# Designing a minibinder against a VbhA family antitoxin

The target is an antitoxin VbhA family protein from Microbacterium invictum, possibly a single domain of it.

Target sequence: MALVNWSGRRGVVVTITEQRAKQVEAAIHSAEIEGLTVTSATRADADSYVAGTIDSAELLDRVRSRYGLT

Starting binder: EKEEKEEKEEKEEKEFKNKKDYKRDKEMFEDFIFVLEIMKYAVSSSDTDSFKELYKAFKKIHKVLFPKFGGKPGFHHYINIFKKKLKEVEKLMQ

Co-folded model of the target and the binder:
Amino acid sequence: MALVNWSGRRGVVVTITEQRAKQVEAAIHSAEIEGLTVTSATRADADSYVAGTIDSAELLDRVRSRYGLT
Amino acid sequence: EKEEKEEKEEKEEKEFKNKKDYKRDKEMFEDFIFVLEIMKYAVSSSDTDSFKELYKAFKKIHKVLFPKFGGKPGFHHYINIFKKKLKEVEKLMQ
């Protein structure tokens, strides 16, 4: 249930996991273009976000906690 | 002799700490820019109230980061990227 159709053409079903994977993939590509390197710890947090075990607020929270920002 | 050894050890410790602090700060900026970019792509599919709180959190990070790094060589590039992406998110939320 709750499969999101974002294609708009053929009723292609895109899961939340697939949406988040595309978001993270785009963000990684943007980082590569700008010459930025994402830490392995934050990449692991992004993988948890893709898997659905955390949301975007918790993803930010984990990065803030890693660097001592509340 | 003892003073020279202690001074040398103190100098090496400061240099190591400065490199560690720089690496940590660089990683911090890069990680926050990455998460902000994820948010930019996620905005269209989420509850606006949740993204308002995330946006406020990023604004607070910007306020904390800019005063610390405004005069440091090598970091105004990261500050500019962060500011640009924060502005992009702000536009998407309107």

All structures and outcomes here are computed predictions, with no measured affinities behind them.

## 1. E27F, M28Q, E37Y

In the binder's first helix, Glu27 and Met28 lie against target Tyr67, while Glu37 hydrogen-bonds to target Ser30. With these substitutions the modelled interface deteriorates, so the starting design remains the running best. Gln28 keeps its contact, but Phe27 loses Tyr67, backbone hydrogen bond included. Tyr37 gives up the Ser30 bond, which binder Tyr41 takes over. The weaker hold on Tyr67 may be the cost.

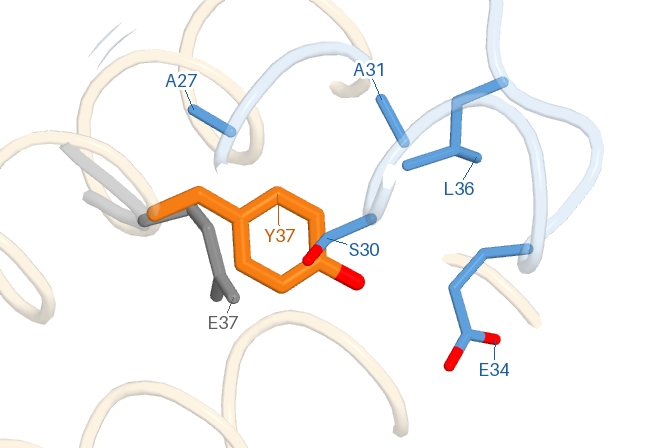
E37Y near target Ala27, Ser30 and Ala31, with the old side chain gray, the new one orange and target residues blue. The close-ups each come from a single predicted structure, whose polar contacts are dashed; the text follows the consensus of the predictions, so the two can differ.

## 2. E30Y, F32S

Binder Glu30 touches target loop residues Leu36 and Thr37, and Phe32 covers target Leu60, Val63, Arg64 and Leu69. The modelled interface holds roughly steady, and the running best stays. Tyr30 keeps the loop contacts, while Ser32 only grazes the target. Either the ring at 32 is dispensable, or gains such as a new salt bridge from binder Asp47 to target Arg20 compensate.

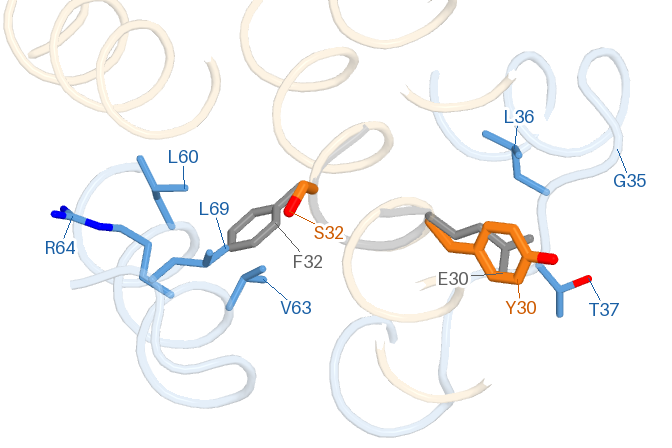
E30Y and F32S with target Leu36, Thr37, Val63 and Leu69.

## 3. E27H, S45Q, A57V, H77Y

Binder Glu27 contacts target Thr39 and Tyr67, whereas Ser45, Ala57 and His77 scarcely reach the target. This variant is expected to enhance affinity and becomes the running best. His27 preserves the old contacts, and Gln45 stays peripheral. Val57, in the second helix, now meets target Leu60 and Arg64, and Tyr77, in the third, hydrogen-bonds to the backbone of target Glu34. Larger side chains plausibly close gaps, though none is tested alone.

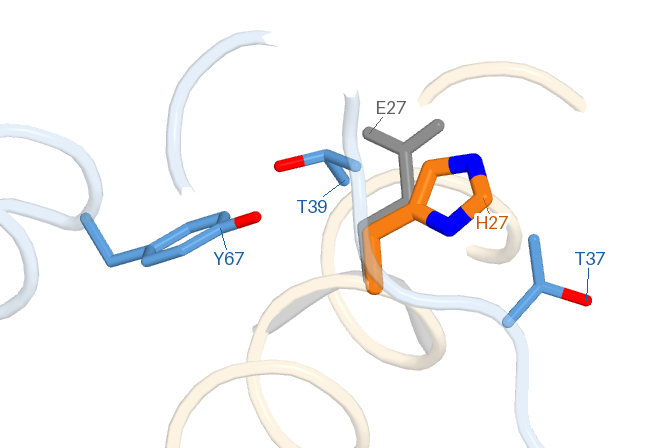
E27H beside target Thr37, Thr39 and Tyr67.

## 4. I33R, I61V

Binder Ile33 rests on target Leu36, and Ile61 on target Arg64. The modelled interface deteriorates sharply, and variant 3 stands. Arg33 retains Leu36 and hydrogen-bonds to target Ser30, but the shorter Val61 leaves Arg64. Putting a charge beside a leucine may cost more than the new bond repays.

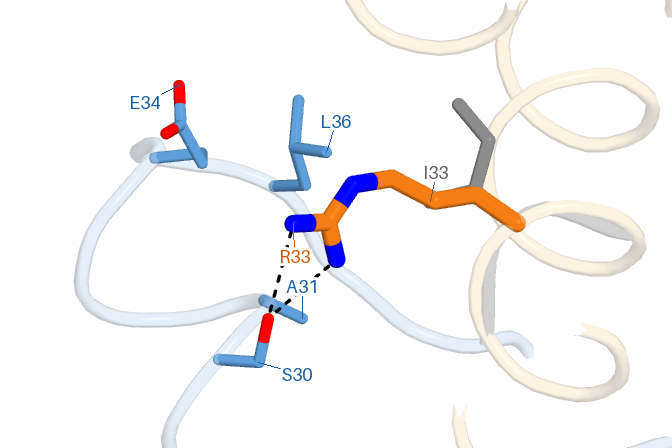
I33R near target Ser30, Glu34 and Leu36.

## 5. M28R, E37K

Binder Met28 touches target Tyr67, and Glu37 lies over target Ala27 and Ser30. By the model, this variant is much less likely to bind, and it is dropped. Lys37 does gain a Ser30 hydrogen bond and a salt bridge to target Glu34. Arg28 still touches Tyr67, but binder Arg24 loses its contact there and His27 its backbone bond. Crowding positive charges at this end may disturb the fit.

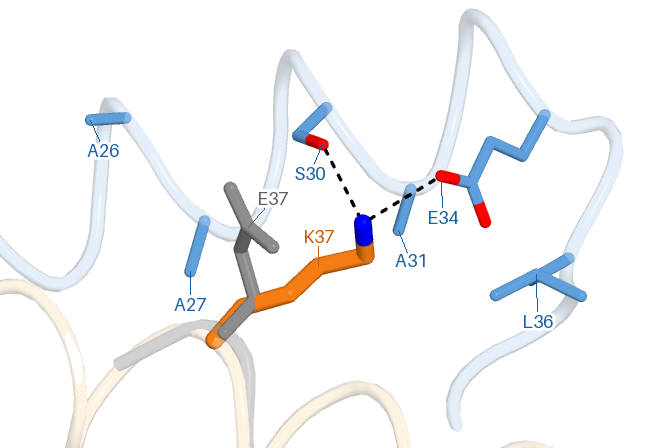
E37K with target Ala27, Ser30 and Glu34.

## 6. L54M, F58E, I61L

Along the binder's second helix, Leu54 meets target Ser56 and Ala57, Phe58 meets Leu60, and Ile61 meets Arg64. The substitutions are expected to reduce affinity greatly and are discarded. Met54 shifts to target Leu60 and Leu61 to target Leu69, while Glu58 makes no lasting contact. A carboxylate is probably a poor replacement for a ring covering leucine.

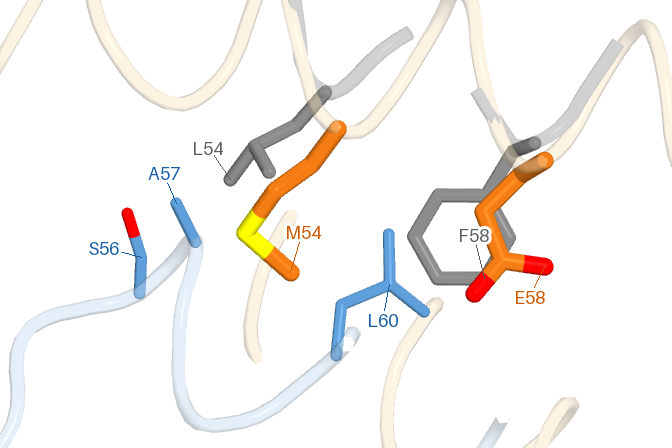
L54M and F58E opposite target Ser56, Ala57 and Leu60.

## 7. D31N, I38V, A42L

Binder Asp31 hydrogen-bonds to target Thr39, Thr42 and Tyr67. Ile38 touches target Gln23, Val24 and Tyr49, and Ala42 also touches Gln23. The modelled interface deteriorates, leaving variant 3 ahead. Asn31 keeps most of the network but loses the bond to the Thr39 side chain, and Val38 and Leu42 both leave Gln23. Aspartate, accepting hydrogen bonds through both oxygens, may suit these hydroxyls better.

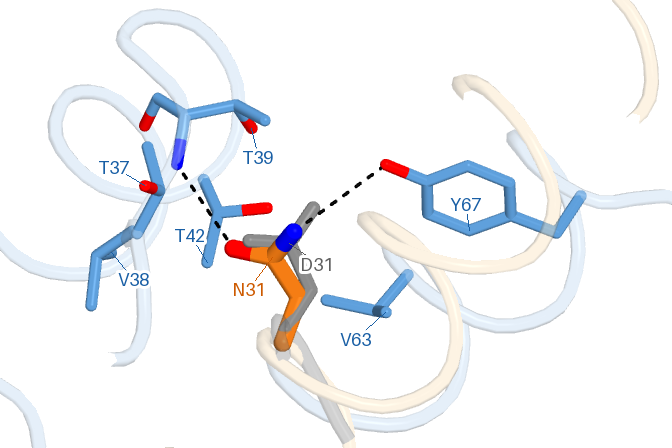
D31N among target Thr39, Thr42 and Tyr67.

## 8. M28Y, A42P, F51W, F58M

Binder Met28, Ala42 and Phe58 contact target Tyr67, Gln23 and Leu60 respectively, and Phe51 grazes target Ser56. This variant is far less likely to bind, by the model, and is set aside. Tyr28 adds target Leu69, but Trp51 and Met58 find no stable partner, and binder Lys85 loses its salt bridge to target Glu34. Pro42, lacking a backbone NH, may also distort the first helix.

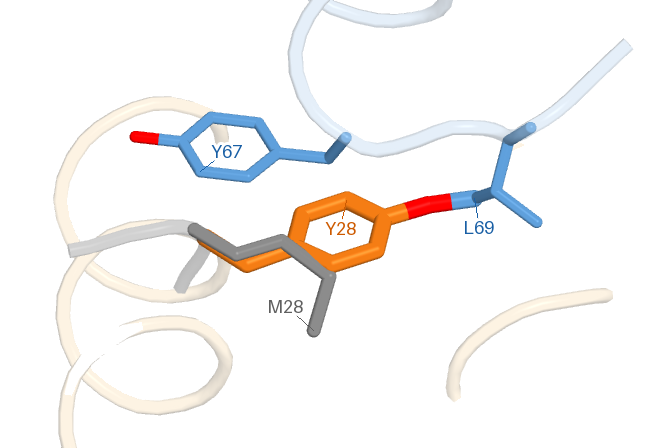
M28Y beside target Tyr67 and Leu69.

## 9. F32H, I38M, F58W, K85E

Binder Phe32 and Phe58 share target Leu60, Ile38 touches target Val24, and Lys85 pairs with target Glu34. A large reduction in affinity is expected, so variant 3 stays. His32 retains only target Val63, Met38 trades Val24 for target Leu59, and Trp58 and Glu85 disengage. Uncovering Leu60 and reversing the charge near Glu34 could both contribute.

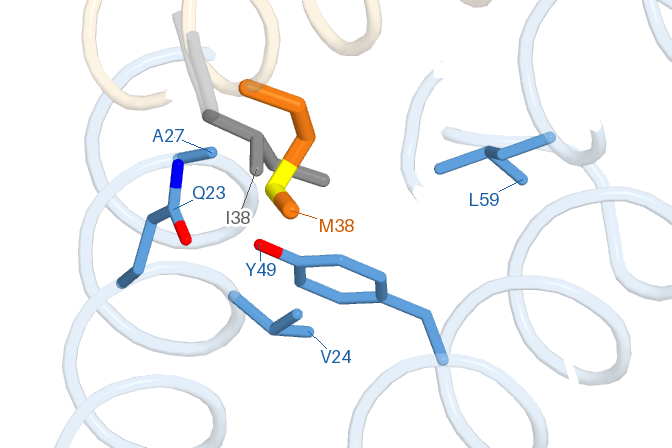
I38M with target Gln23, Val24, Tyr49 and Leu59.

## 10. R24E, Y41H, Y77H

Binder Arg24 touches target Tyr67, Tyr41 spans target Lys22, Gln23 and Ala26, and Tyr77 bonds to the backbone of target Glu34. Predicted affinity is about unchanged, as is the running best. Glu24 and His77 only brush their partners, while His41 keeps Gln23 and Ala26. These positions seem tolerant, which cautions against crediting Tyr77 alone for variant 3.

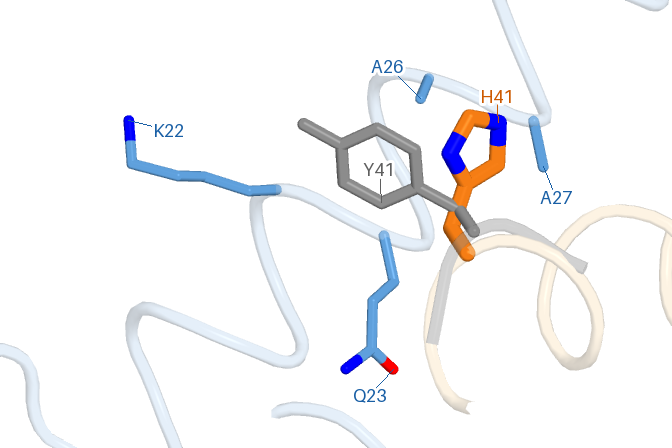
Y41H near target Lys22, Gln23 and Ala26.

## 11. R24K, F32Q, Y41I, F58V

Binder Arg24 contacts target Tyr67, Tyr41 reaches target Lys22, and Phe32 and Phe58 flank target Leu60. The modelled interface deteriorates, and variant 3 holds. Lys24 keeps Tyr67, Ile41 loses Lys22, and Gln32 hydrogen-bonds to target Arg64 but abandons the nonpolar contacts. With Val58 out of reach too, exposure of Leu60 is a plausible cause.

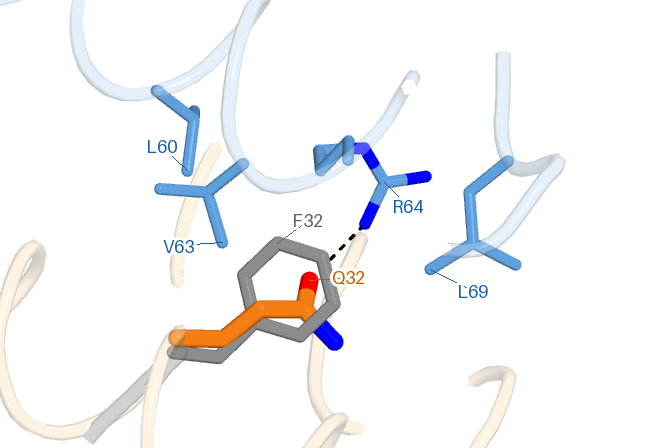
F32Q with target Leu60, Val63, Arg64 and Leu69.

## 12. F32L, I81L

Binder Phe32 covers the target patch around Val63, and Ile81 touches target Glu34. The model makes this variant more likely to bind, and it becomes the running best. Leu32 keeps target Val63 and Leu69, while Leu81 adds target Leu36. Binder Met28 also reaches Leu69, and Glu37 regains its bond to target Ser30. The leucines may let the helices settle better, though their effects cannot be separated.

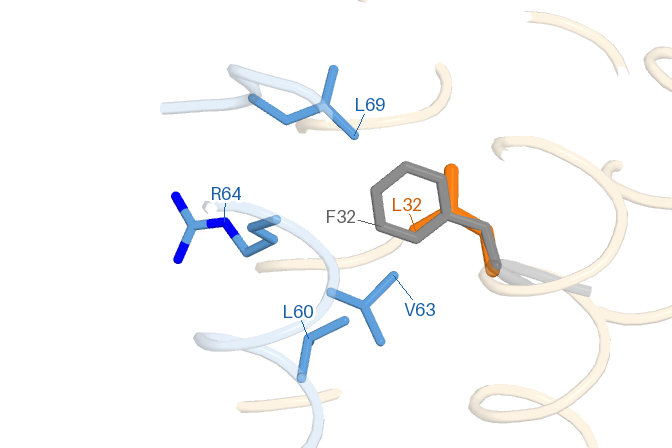
F32L facing target Leu60, Val63 and Leu69.

## 13. I33V, Y41I, F58T, L81M

Binder Ile33 and Leu81 share target Leu36, Tyr41 touches target Gln23 and Ala26, and Phe58 covers target Leu60. The modelled interface deteriorates severely, so variant 12 stays. Val33 and Ile41 keep their partners, but Met81 loses Leu36 and Thr58 hardly reaches Leu60. Thinner cover over both target leucines may explain the drop.

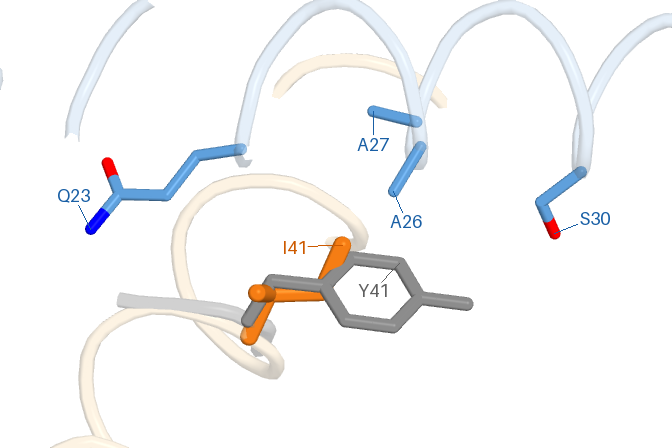
Y41I near target Gln23, Ala26 and Ala27.

## 14. M28S, D31L

Binder Met28 lies against target Tyr67 and Leu69, and Asp31 bonds to target Thr39, Thr42 and Tyr67. By the model, this variant is far less likely to bind, and it is rejected. No reliable bound arrangement emerges, so new contacts cannot be described. Leucine's side chain cannot hydrogen-bond, making the loss of the Asp31 network a likely cause, though shortening Met28 may contribute.

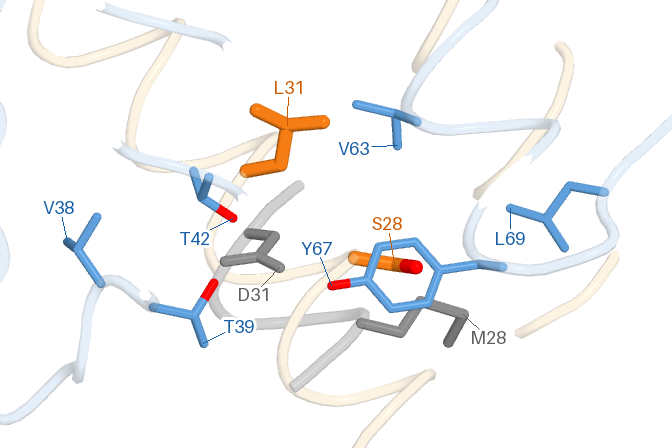
D31L and M28S with target Thr39, Thr42, Tyr67 and Leu69.

## 15. L54V, F58L, I61T

Binder Leu54 touches target Ser56 and Ala57, Phe58 touches Leu60, and Ile61 touches Arg64. The modelled interface improves, giving a new running best. Val54 keeps Ser56, Leu58 keeps Leu60, and Thr61 hydrogen-bonds to Arg64. Compact side chains, with a hydroxyl facing the arginine, seem to suit this target helix, even though binder Glu37 now sits near the like-charged target Glu34.

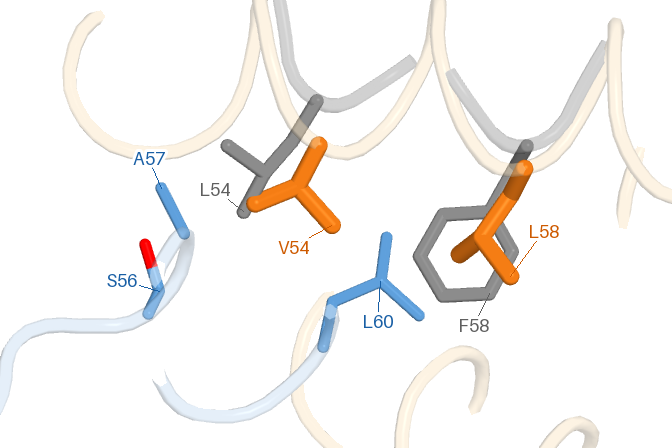
L54V and F58L opposite target Ser56, Ala57 and Leu60.

## 16. L32V, F34W, L58M

Binder Phe34 nestles among target Ala27, Ile28, Val38, Thr42 and Ala46, while Leu32 touches target Val63 and Leu58 target Leu60. These substitutions are expected to reduce affinity, and variant 15 stands. Trp34 adds target Val24, Arg43 and a bond to the Ala27 backbone. Met58 keeps Leu60, but Val32 only skims Val63. Tryptophan could be too bulky, although the contacts do not settle this.

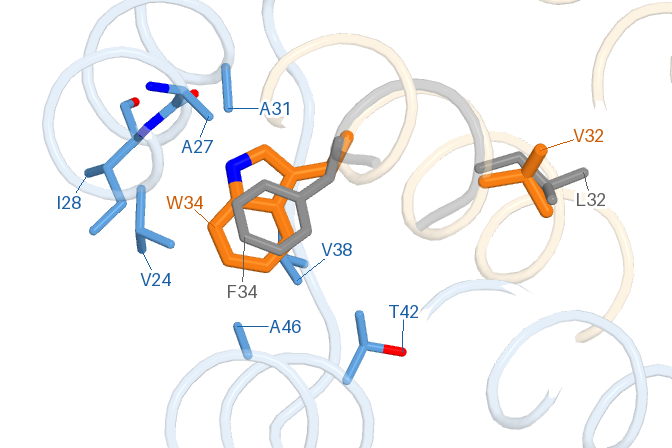
F34W and L32V with target Ala27, Ile28, Val38, Thr42 and Ala46.

## 17. M28A, T48S

Binder Met28 contacts target Tyr67 and Leu69, while Thr48 has no consistent partner. The modelled interface deteriorates, and the variant is dropped. Ser48 likewise stays clear of the target. Ala28 keeps Tyr67 but loses Leu69, and binder His27 loses its backbone bond to Tyr67, suggesting that methionine helps seat this end of the helix.

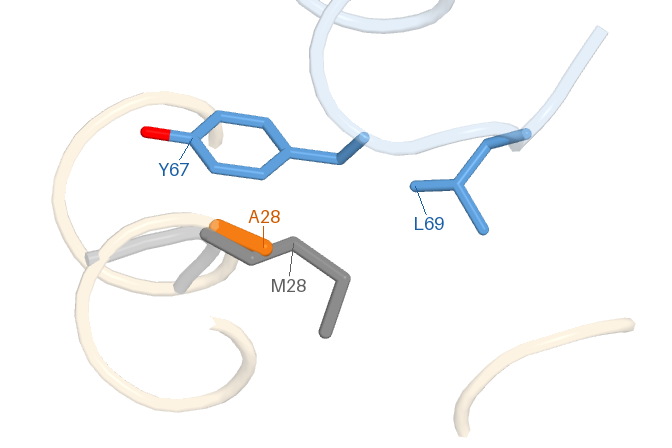
M28A beside target Tyr67 and Leu69.

## What this target wants from a binder

Variant 15 is the overall best, with a confidently modelled interface, and is predicted to be far more likely to bind than the start. It carries E27H, F32L, S45Q, L54V, A57V, F58L, I61T, H77Y and I81L.

Final binder: EKEEKEEKEEKEEKEFKNKKDYKRDKHMFEDLIFVLEIMKYAVSQSDTDSFKEVYKVLKKTHKVLFPKFGGKPGFHYYINLFKKKLKEVEKLMQ

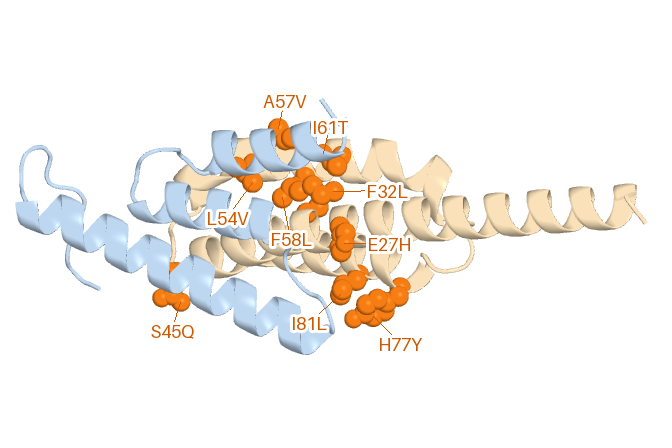
The final complex, with the target pale blue, the binder pale orange and side chains that differ from the start as orange spheres.

On the binder's first helix, the predictions favor Asp31 for the hydroxyls of target Thr39, Thr42 and Tyr67, with His27 and Met28 supporting the hold on Tyr67. They also favor a nonpolar stripe of Leu32, Ile33, Phe34 and Ile38, with Phe34 in the pocket by target Ile28 and Val38. Binder positions 24, 41 and 77 appear more forgiving.

On the second helix, they favor mid-sized nonpolar residues, Val57 and Leu58, over target Leu60, and Thr61 facing target Arg64. On the third, they favor Leu81 against target Leu36 and a positive Lys85 beside target Glu34.

The predictions argue against replacing binder Asp31 or Met28, placing a charge at 33, putting proline in the first helix, or letting position 58 lose Leu60. Extra contacts alone do not ensure a better predicted interface, and because every variant combines substitutions, these preferences remain inferences.